Designing a minibinder against UPF0102 protein GX402_05815

The starting design is a helical minibinder of 84 residues, set against UPF0102 protein GX402_05815 from a Bacteroidales bacterium. All structures and outcomes here are model predictions, and experiments might show different binding effects.

Target: MFKNTNKEIGDLGEKIAGKYLISKGYEIVGQNIRWKKYEIDLIIKKDDWLIFVEVKTRKMGAYIPAIESINKNKLQAMSNFADNYIKEIDWNGNIRFDAVIISYSYLTPPIIKHIENLSIE

Starting binder: MKKLLDIVDKYVVNEYEIVGFAFLLGFLDEKKKNPKLTKKEMRKEYKKQLKTFFKREGLSDKEIKKQTKKSMKIIDKFYDVINK

Structure prediction before any mutation:
């Protein structure tokens, strides 16, 4: 268990992202929910928005990275998951895809970035 | 591992505490790469980075002292869990 530090970092990162989003006024309505081969890290809600969130934890590099790693295939997978989820709960409001990126380093303060409204292209 | 997640669920209640837990991600990663890293060395670095962060956030010297003390209590609990 302690030998799988990358999984531990990922799991801890998802908890931190959830707490961060709650502090920003969101409600968490789902965590680590699976449907077929698809998985969504967090499902959150605020007002008339149902939001599907990808959480990434990554080691901070020498430069502040641009928006990266949320590629076209990942966003499509999130969309496929969302299509099923909204049918199951009969959701008729708005939907959105977000990312929370936690960049960590031993020697510098971490950065938590909430990227709203991801787009495929 | 579940003990770490439970601690986050119970004790992370404000923005400064959330960032304090995010520091632990770097701490876990570094301990894996350098198993000889001692608690004393980790606490020193964590304390330094917390003060740097709080200063950048515009906290007064009094607030920095208060928030650093709170965050150091949390890191000590995590260190004990991580070292088991």

Binder helix 1 lies along the target's D11 and K15. Helix 2 sets hydrophobic side chains against target I9, L12, I16 and Y20, while helix 3 meets the target loop from Y106 to P109. Each design is made from, and compared with, the incumbent, the best so far. Edited positions are always the binder's.

1. The edits are E to W at position 30, in helix 2, and L to Y at position 37, in a loop. Both old residues touch target Y106. The modelled interface deteriorates, and no reliable pose emerges. Two larger rings may crowd that tyrosine.

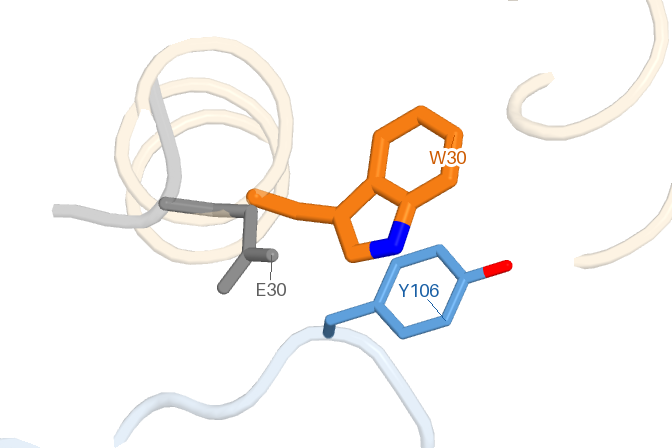
E to W at position 30 beside target Y106, with the old side chain gray, the new one orange and target residues blue. Only one of the repeated predictions is pictured each time, with dashes for its possible hydrogen bonds; the description keeps to bonds found in a majority of the models.

2. This design changes G to D at position 26, which grazes target Y104 to Y106, and R to G at position 56, which grazes P109. It is predicted to bind far more weakly, with no dependable placement. Aspartate may not fit where glycine did, or the new glycine may loosen helix 3.

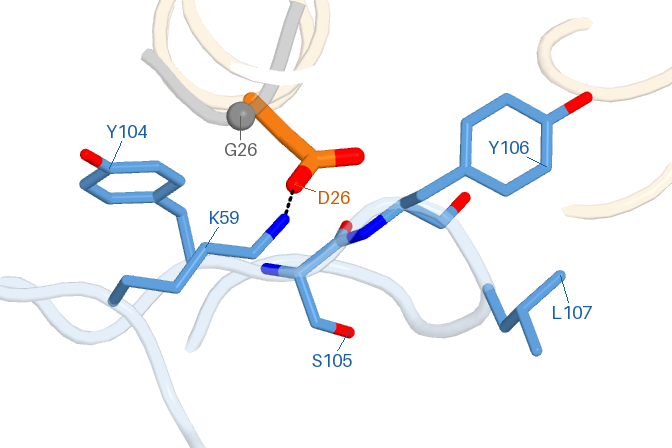
G to D at position 26, with target K59 and Y104 to L107.

3. The edits are V to A at position 12, a loop residue against target K19, and I to L at position 18, against K19 and Y20. Predicted binding is about the same. Both keep their partners and L18 adds target I16, but binder V19 loses P110. The incumbent stays.

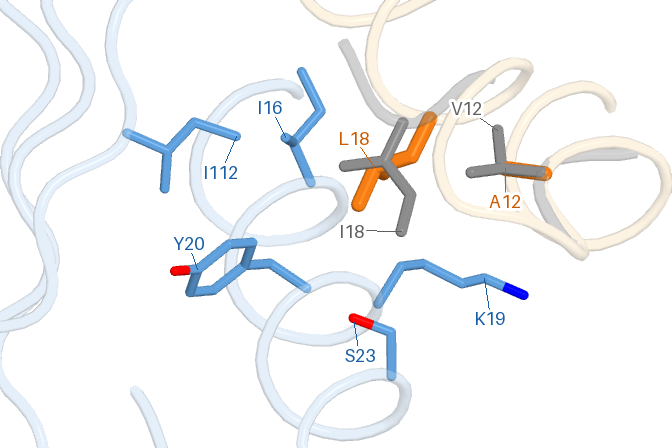
I to L at position 18 and V to A at position 12, near target I16, K19 and Y20.

4. Binder L25 rests among target I9, L12, I16, I102 and Y104, and F53 lies on P109. With L to S at position 25 and F to K at position 53, the modelled interface deteriorates. The pose becomes uncertain, plausibly because polar side chains cover these nonpolar surfaces poorly.

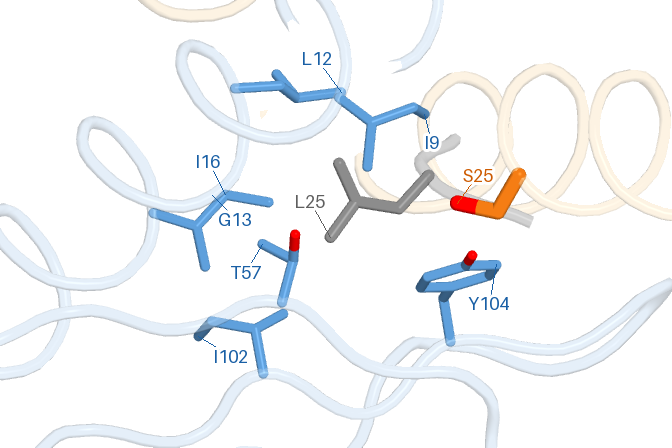
L to S at position 25, among target I9, L12, I16, I102 and Y104.

5. Next come F to I at position 21, against target I16, and Q to G at position 49, which touches L107 and T108 and hydrogen-bonds to the L107 backbone. The modelled interface holds level, so neither is kept. I21 still meets I16, while G49 only brushes P109. New packing elsewhere, including binder F23 on target T108, may compensate.

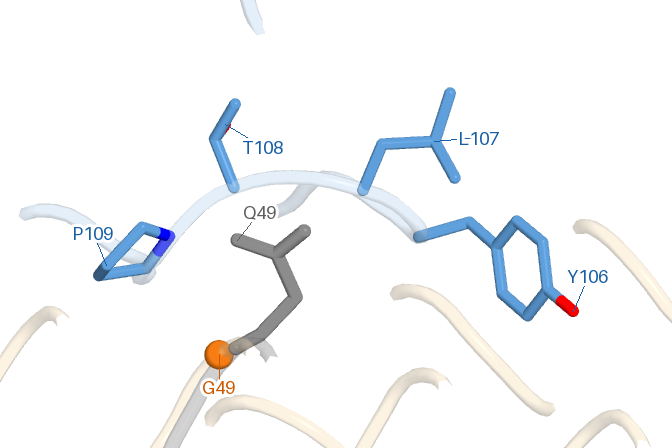
Q to G at position 49, beside target Y106 to P109.

6. This design combines L to Y at position 25, in the hydrophobic patch; D to W at position 29, salt-bridged to target K59; K to N at position 32, against T5; and E to I at position 45, against Y106 and L107. The modelled interface deteriorates sharply, leaving no trustworthy pose. Crowding and the loss of the salt bridge are possible causes.

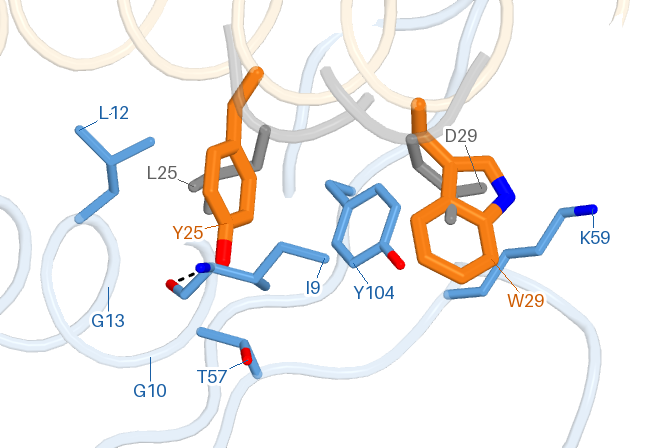
L to Y at position 25 and D to W at position 29, near target I9, L12, K59 and Y104.

7. The edit is I to R at position 82, in helix 4, which only skims target F2. Predicted binding is essentially unchanged, and the incumbent stands. Arginine packs on F2 and forms a salt bridge with target E8, but such a peripheral pair may be worth little in water.

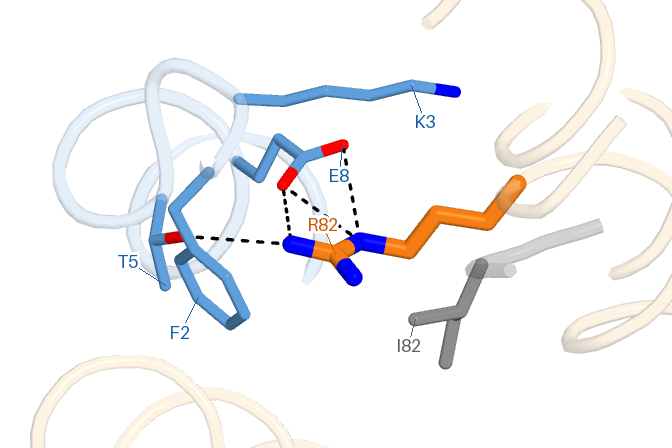
I to R at position 82, near target F2 and E8.

8. Here the edits are D to E at position 29, which meets target K59 and Y104, and Q to R at position 49, which meets L107 and T108. The design is predicted to bind more tightly and becomes the incumbent. E29 keeps the salt bridge and now also packs against K59, while R49 hydrogen-bonds to the backbone of Y106 and L107. Longer reach may help at either position.

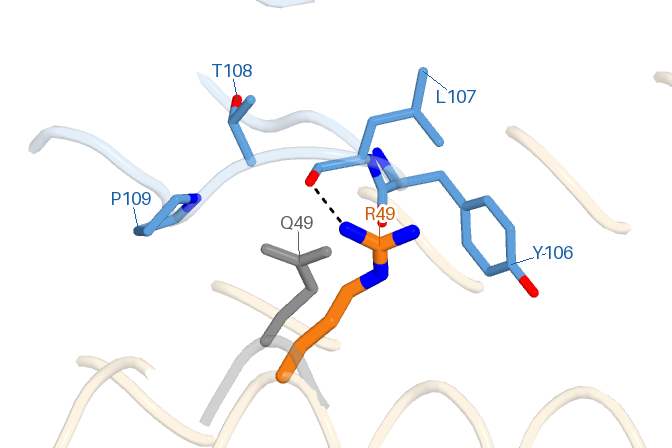
Q to R at position 49, beside target Y106 to P109.

9. This design changes L to E at position 5, against target L12 and K15; V to E at position 19, against P110; F to M at position 53, against P109; and E to M at position 57, which has no lasting target contact. The modelled interface improves, and all four are carried forward. M53 retains P109, but E19 only grazes the target, and E5, still on K15, sits near the like-charged D11. New packing by binder L4, V8 and F23 may contribute, though the contacts give no clear explanation.

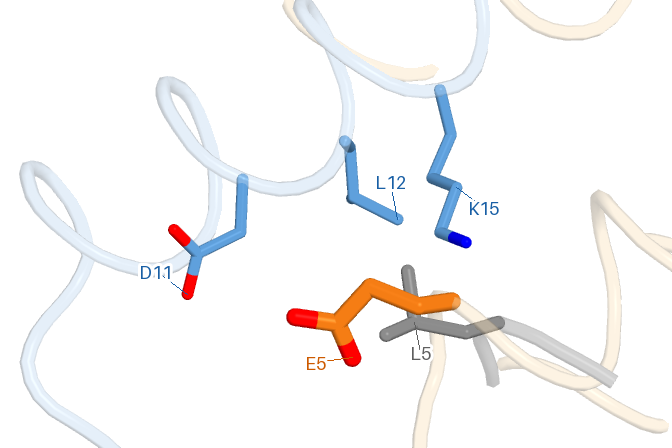
L to E at position 5, near target D11, L12 and K15.

10. The edits are I to K at position 18, against target K19 and Y20; L to T at position 25, in the hydrophobic patch; K to R at position 33, near K59; and I to E at position 82, on F2. Binding is predicted to be much weaker, and the pose is unreliable. Three hydrophobic residues turn polar at once, and K18 could repel target K19.

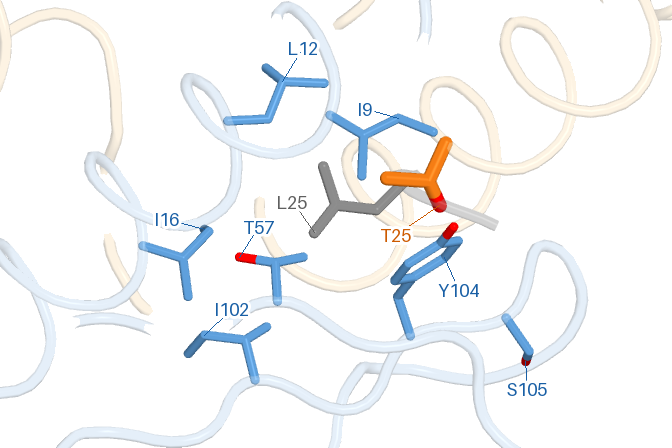
L to T at position 25, among target I9, L12, I16, I102 and Y104.

11. The edit is M to S at position 1, which by now has no persistent target contact. The modelled interface improves, giving a new incumbent. S1 makes a backbone hydrogen bond with target E8, and binder L4 and L28 also pack on E8. A small terminal residue may let this end settle closer.

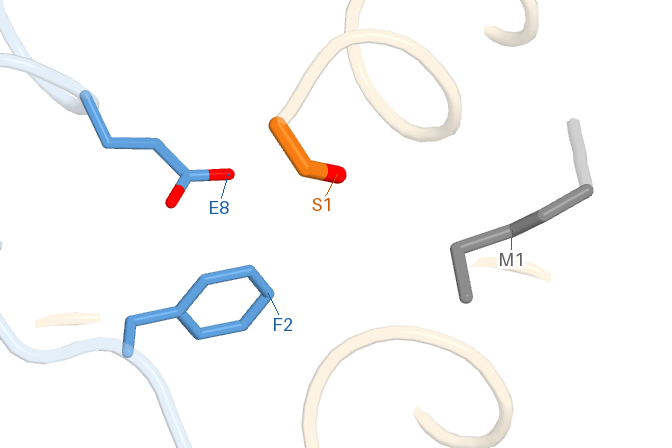
M to S at position 1, near target F2 and E8, with the old binder overlaid on the new pose.

12. This design takes S to L at position 1, bonded to target E8; E to Q at position 5, on K15; E to F at position 29, on K59 and Y104; and L to S at position 37, just brushing Y106. It is predicted to bind far more weakly and finds no convincing pose. As in design 6, an aromatic ring displaces the acid facing K59, a plausible but unisolated cause.

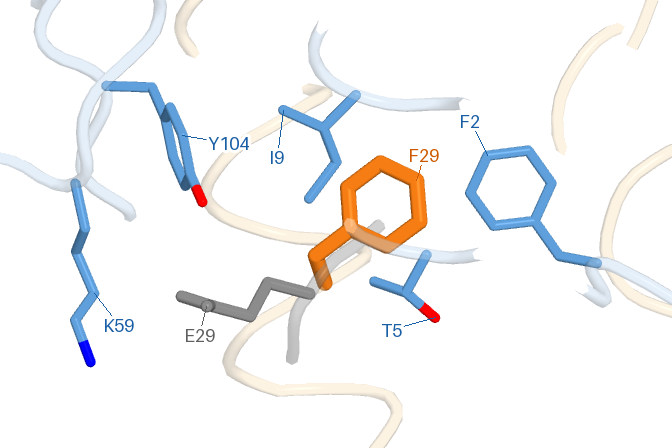
E to F at position 29, near target K59 and Y104.

13. The edits are V to D at position 13, a loop residue without a stable target contact, and K to Y at position 32, against target T5. Tighter binding is predicted, and both edits join the incumbent. D13 forms a salt bridge with target K19, while Y32 stays on T5. Either the charge pair or the ring's broader surface could account for the gain.

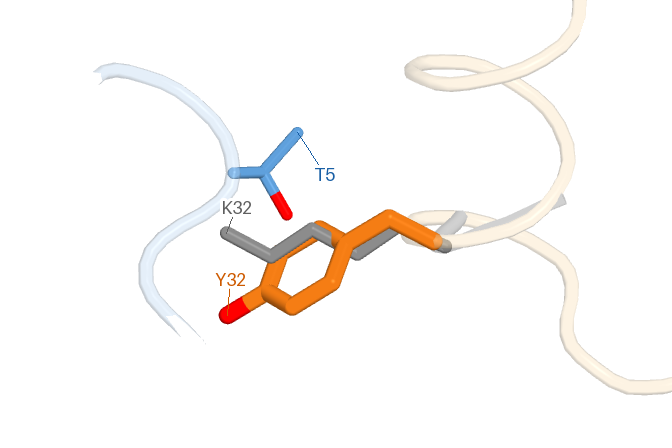
K to Y at position 32, beside target T5.

14. Binder L28 packs against target E8 and I9, whereas loop residue S60 makes no regular contact. After L to I at position 28 and S to T at position 60, the modelled interface deteriorates. I28 only grazes its neighbours, and T60 remains uninvolved. Looser packing at 28 or a change within the loop could be responsible.

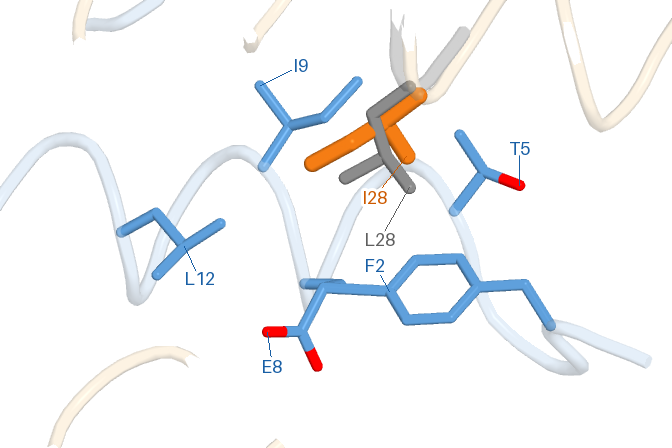
L to I at position 28, near target T5, E8, I9 and L12.

15. The edits are Y to N at position 16, in helix 2 without a steady target partner, and E to M at position 45, on target L107. The modelled interface deteriorates greatly. M45 shifts to Y106, and binder A22 and L25 lose target I16, although I18 gains it. N16 still has no steady contact, but the tyrosine may have helped hold helix 2 in place.

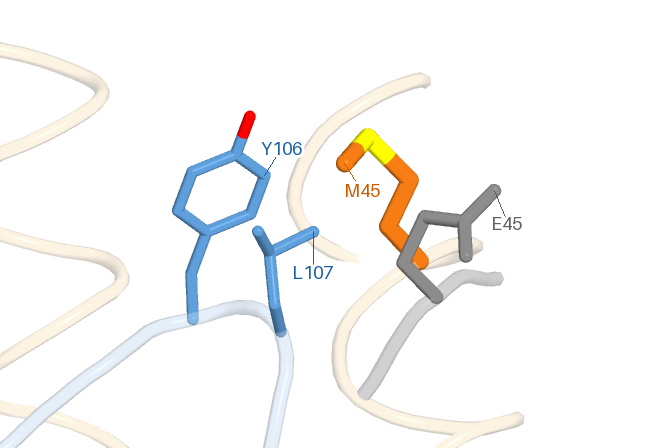
E to M at position 45, beside target Y106 and L107.

16. This design pairs L to I at position 28, against target E8 and I9, with D to K at position 61, off the interface in helix 4. Predicted binding stays about level, so the incumbent remains. I28 packs on I9 alone, and K61 has no steady contact. Isoleucine can apparently be tolerated here, so it may not by itself explain design 14.

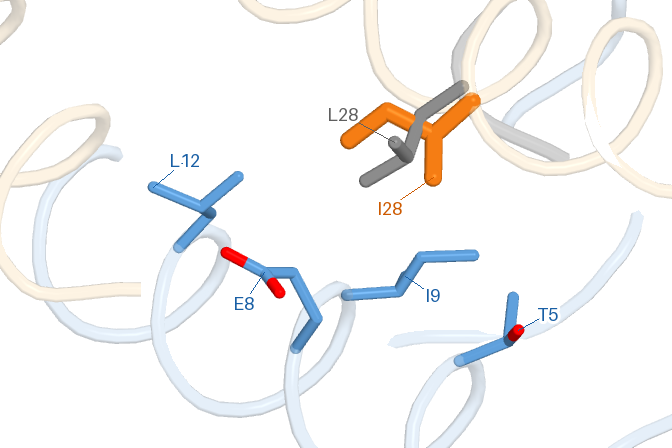
L to I at position 28, beside target E8 and I9.

The best overall is design 13, which carries the edits of designs 8, 9, 11 and 13. It has a confidently modelled interface and is predicted to bind far more tightly than the start.

Final binder: SKKLEDIVDKYVDNEYEIEGFAFLLGFLEEKYKNPKLTKKEMRKEYKKRLKTMFKRMGLSDKEIKKQTKKSMKIIDKFYDVINK

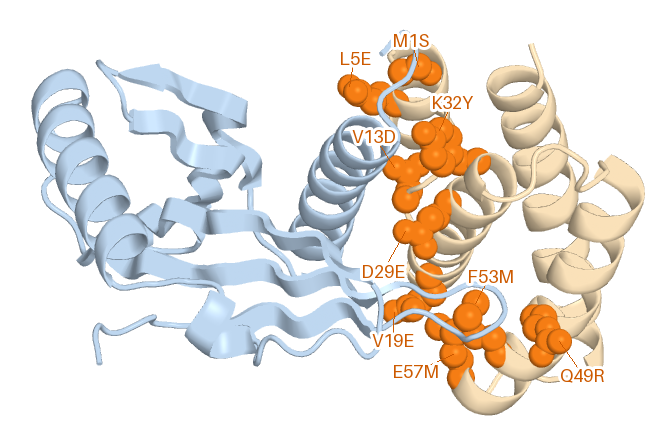
The final complex, with the target pale blue, the binder pale orange and side chains that differ from the start as orange spheres.

The predictions favor a hydrophobic face on binder helix 2, with I18, F21, A22, F23, L25 and L28 covering target I9, L12, I16, Y20, Y104 and the loop through P110. Leucine suits position 25, where every replacement came in a design predicted to bind more weakly. Around this face, they favor acids opposite target lysines: E29 at K59, D9 at K15 and D13 at K19. They also favor serine at position 1, and the better designs place Y32 on target T5, R49 on L107 and M53 on P109.

The predictions argue against polar residues or tyrosine at 25 and aromatic rings at 29, and suggest caution about enlarging G26, crowding target Y106 or replacing binder Y16 and E45. Only the gain at position 1 is isolated by a single edit, so the other preferences remain inferences.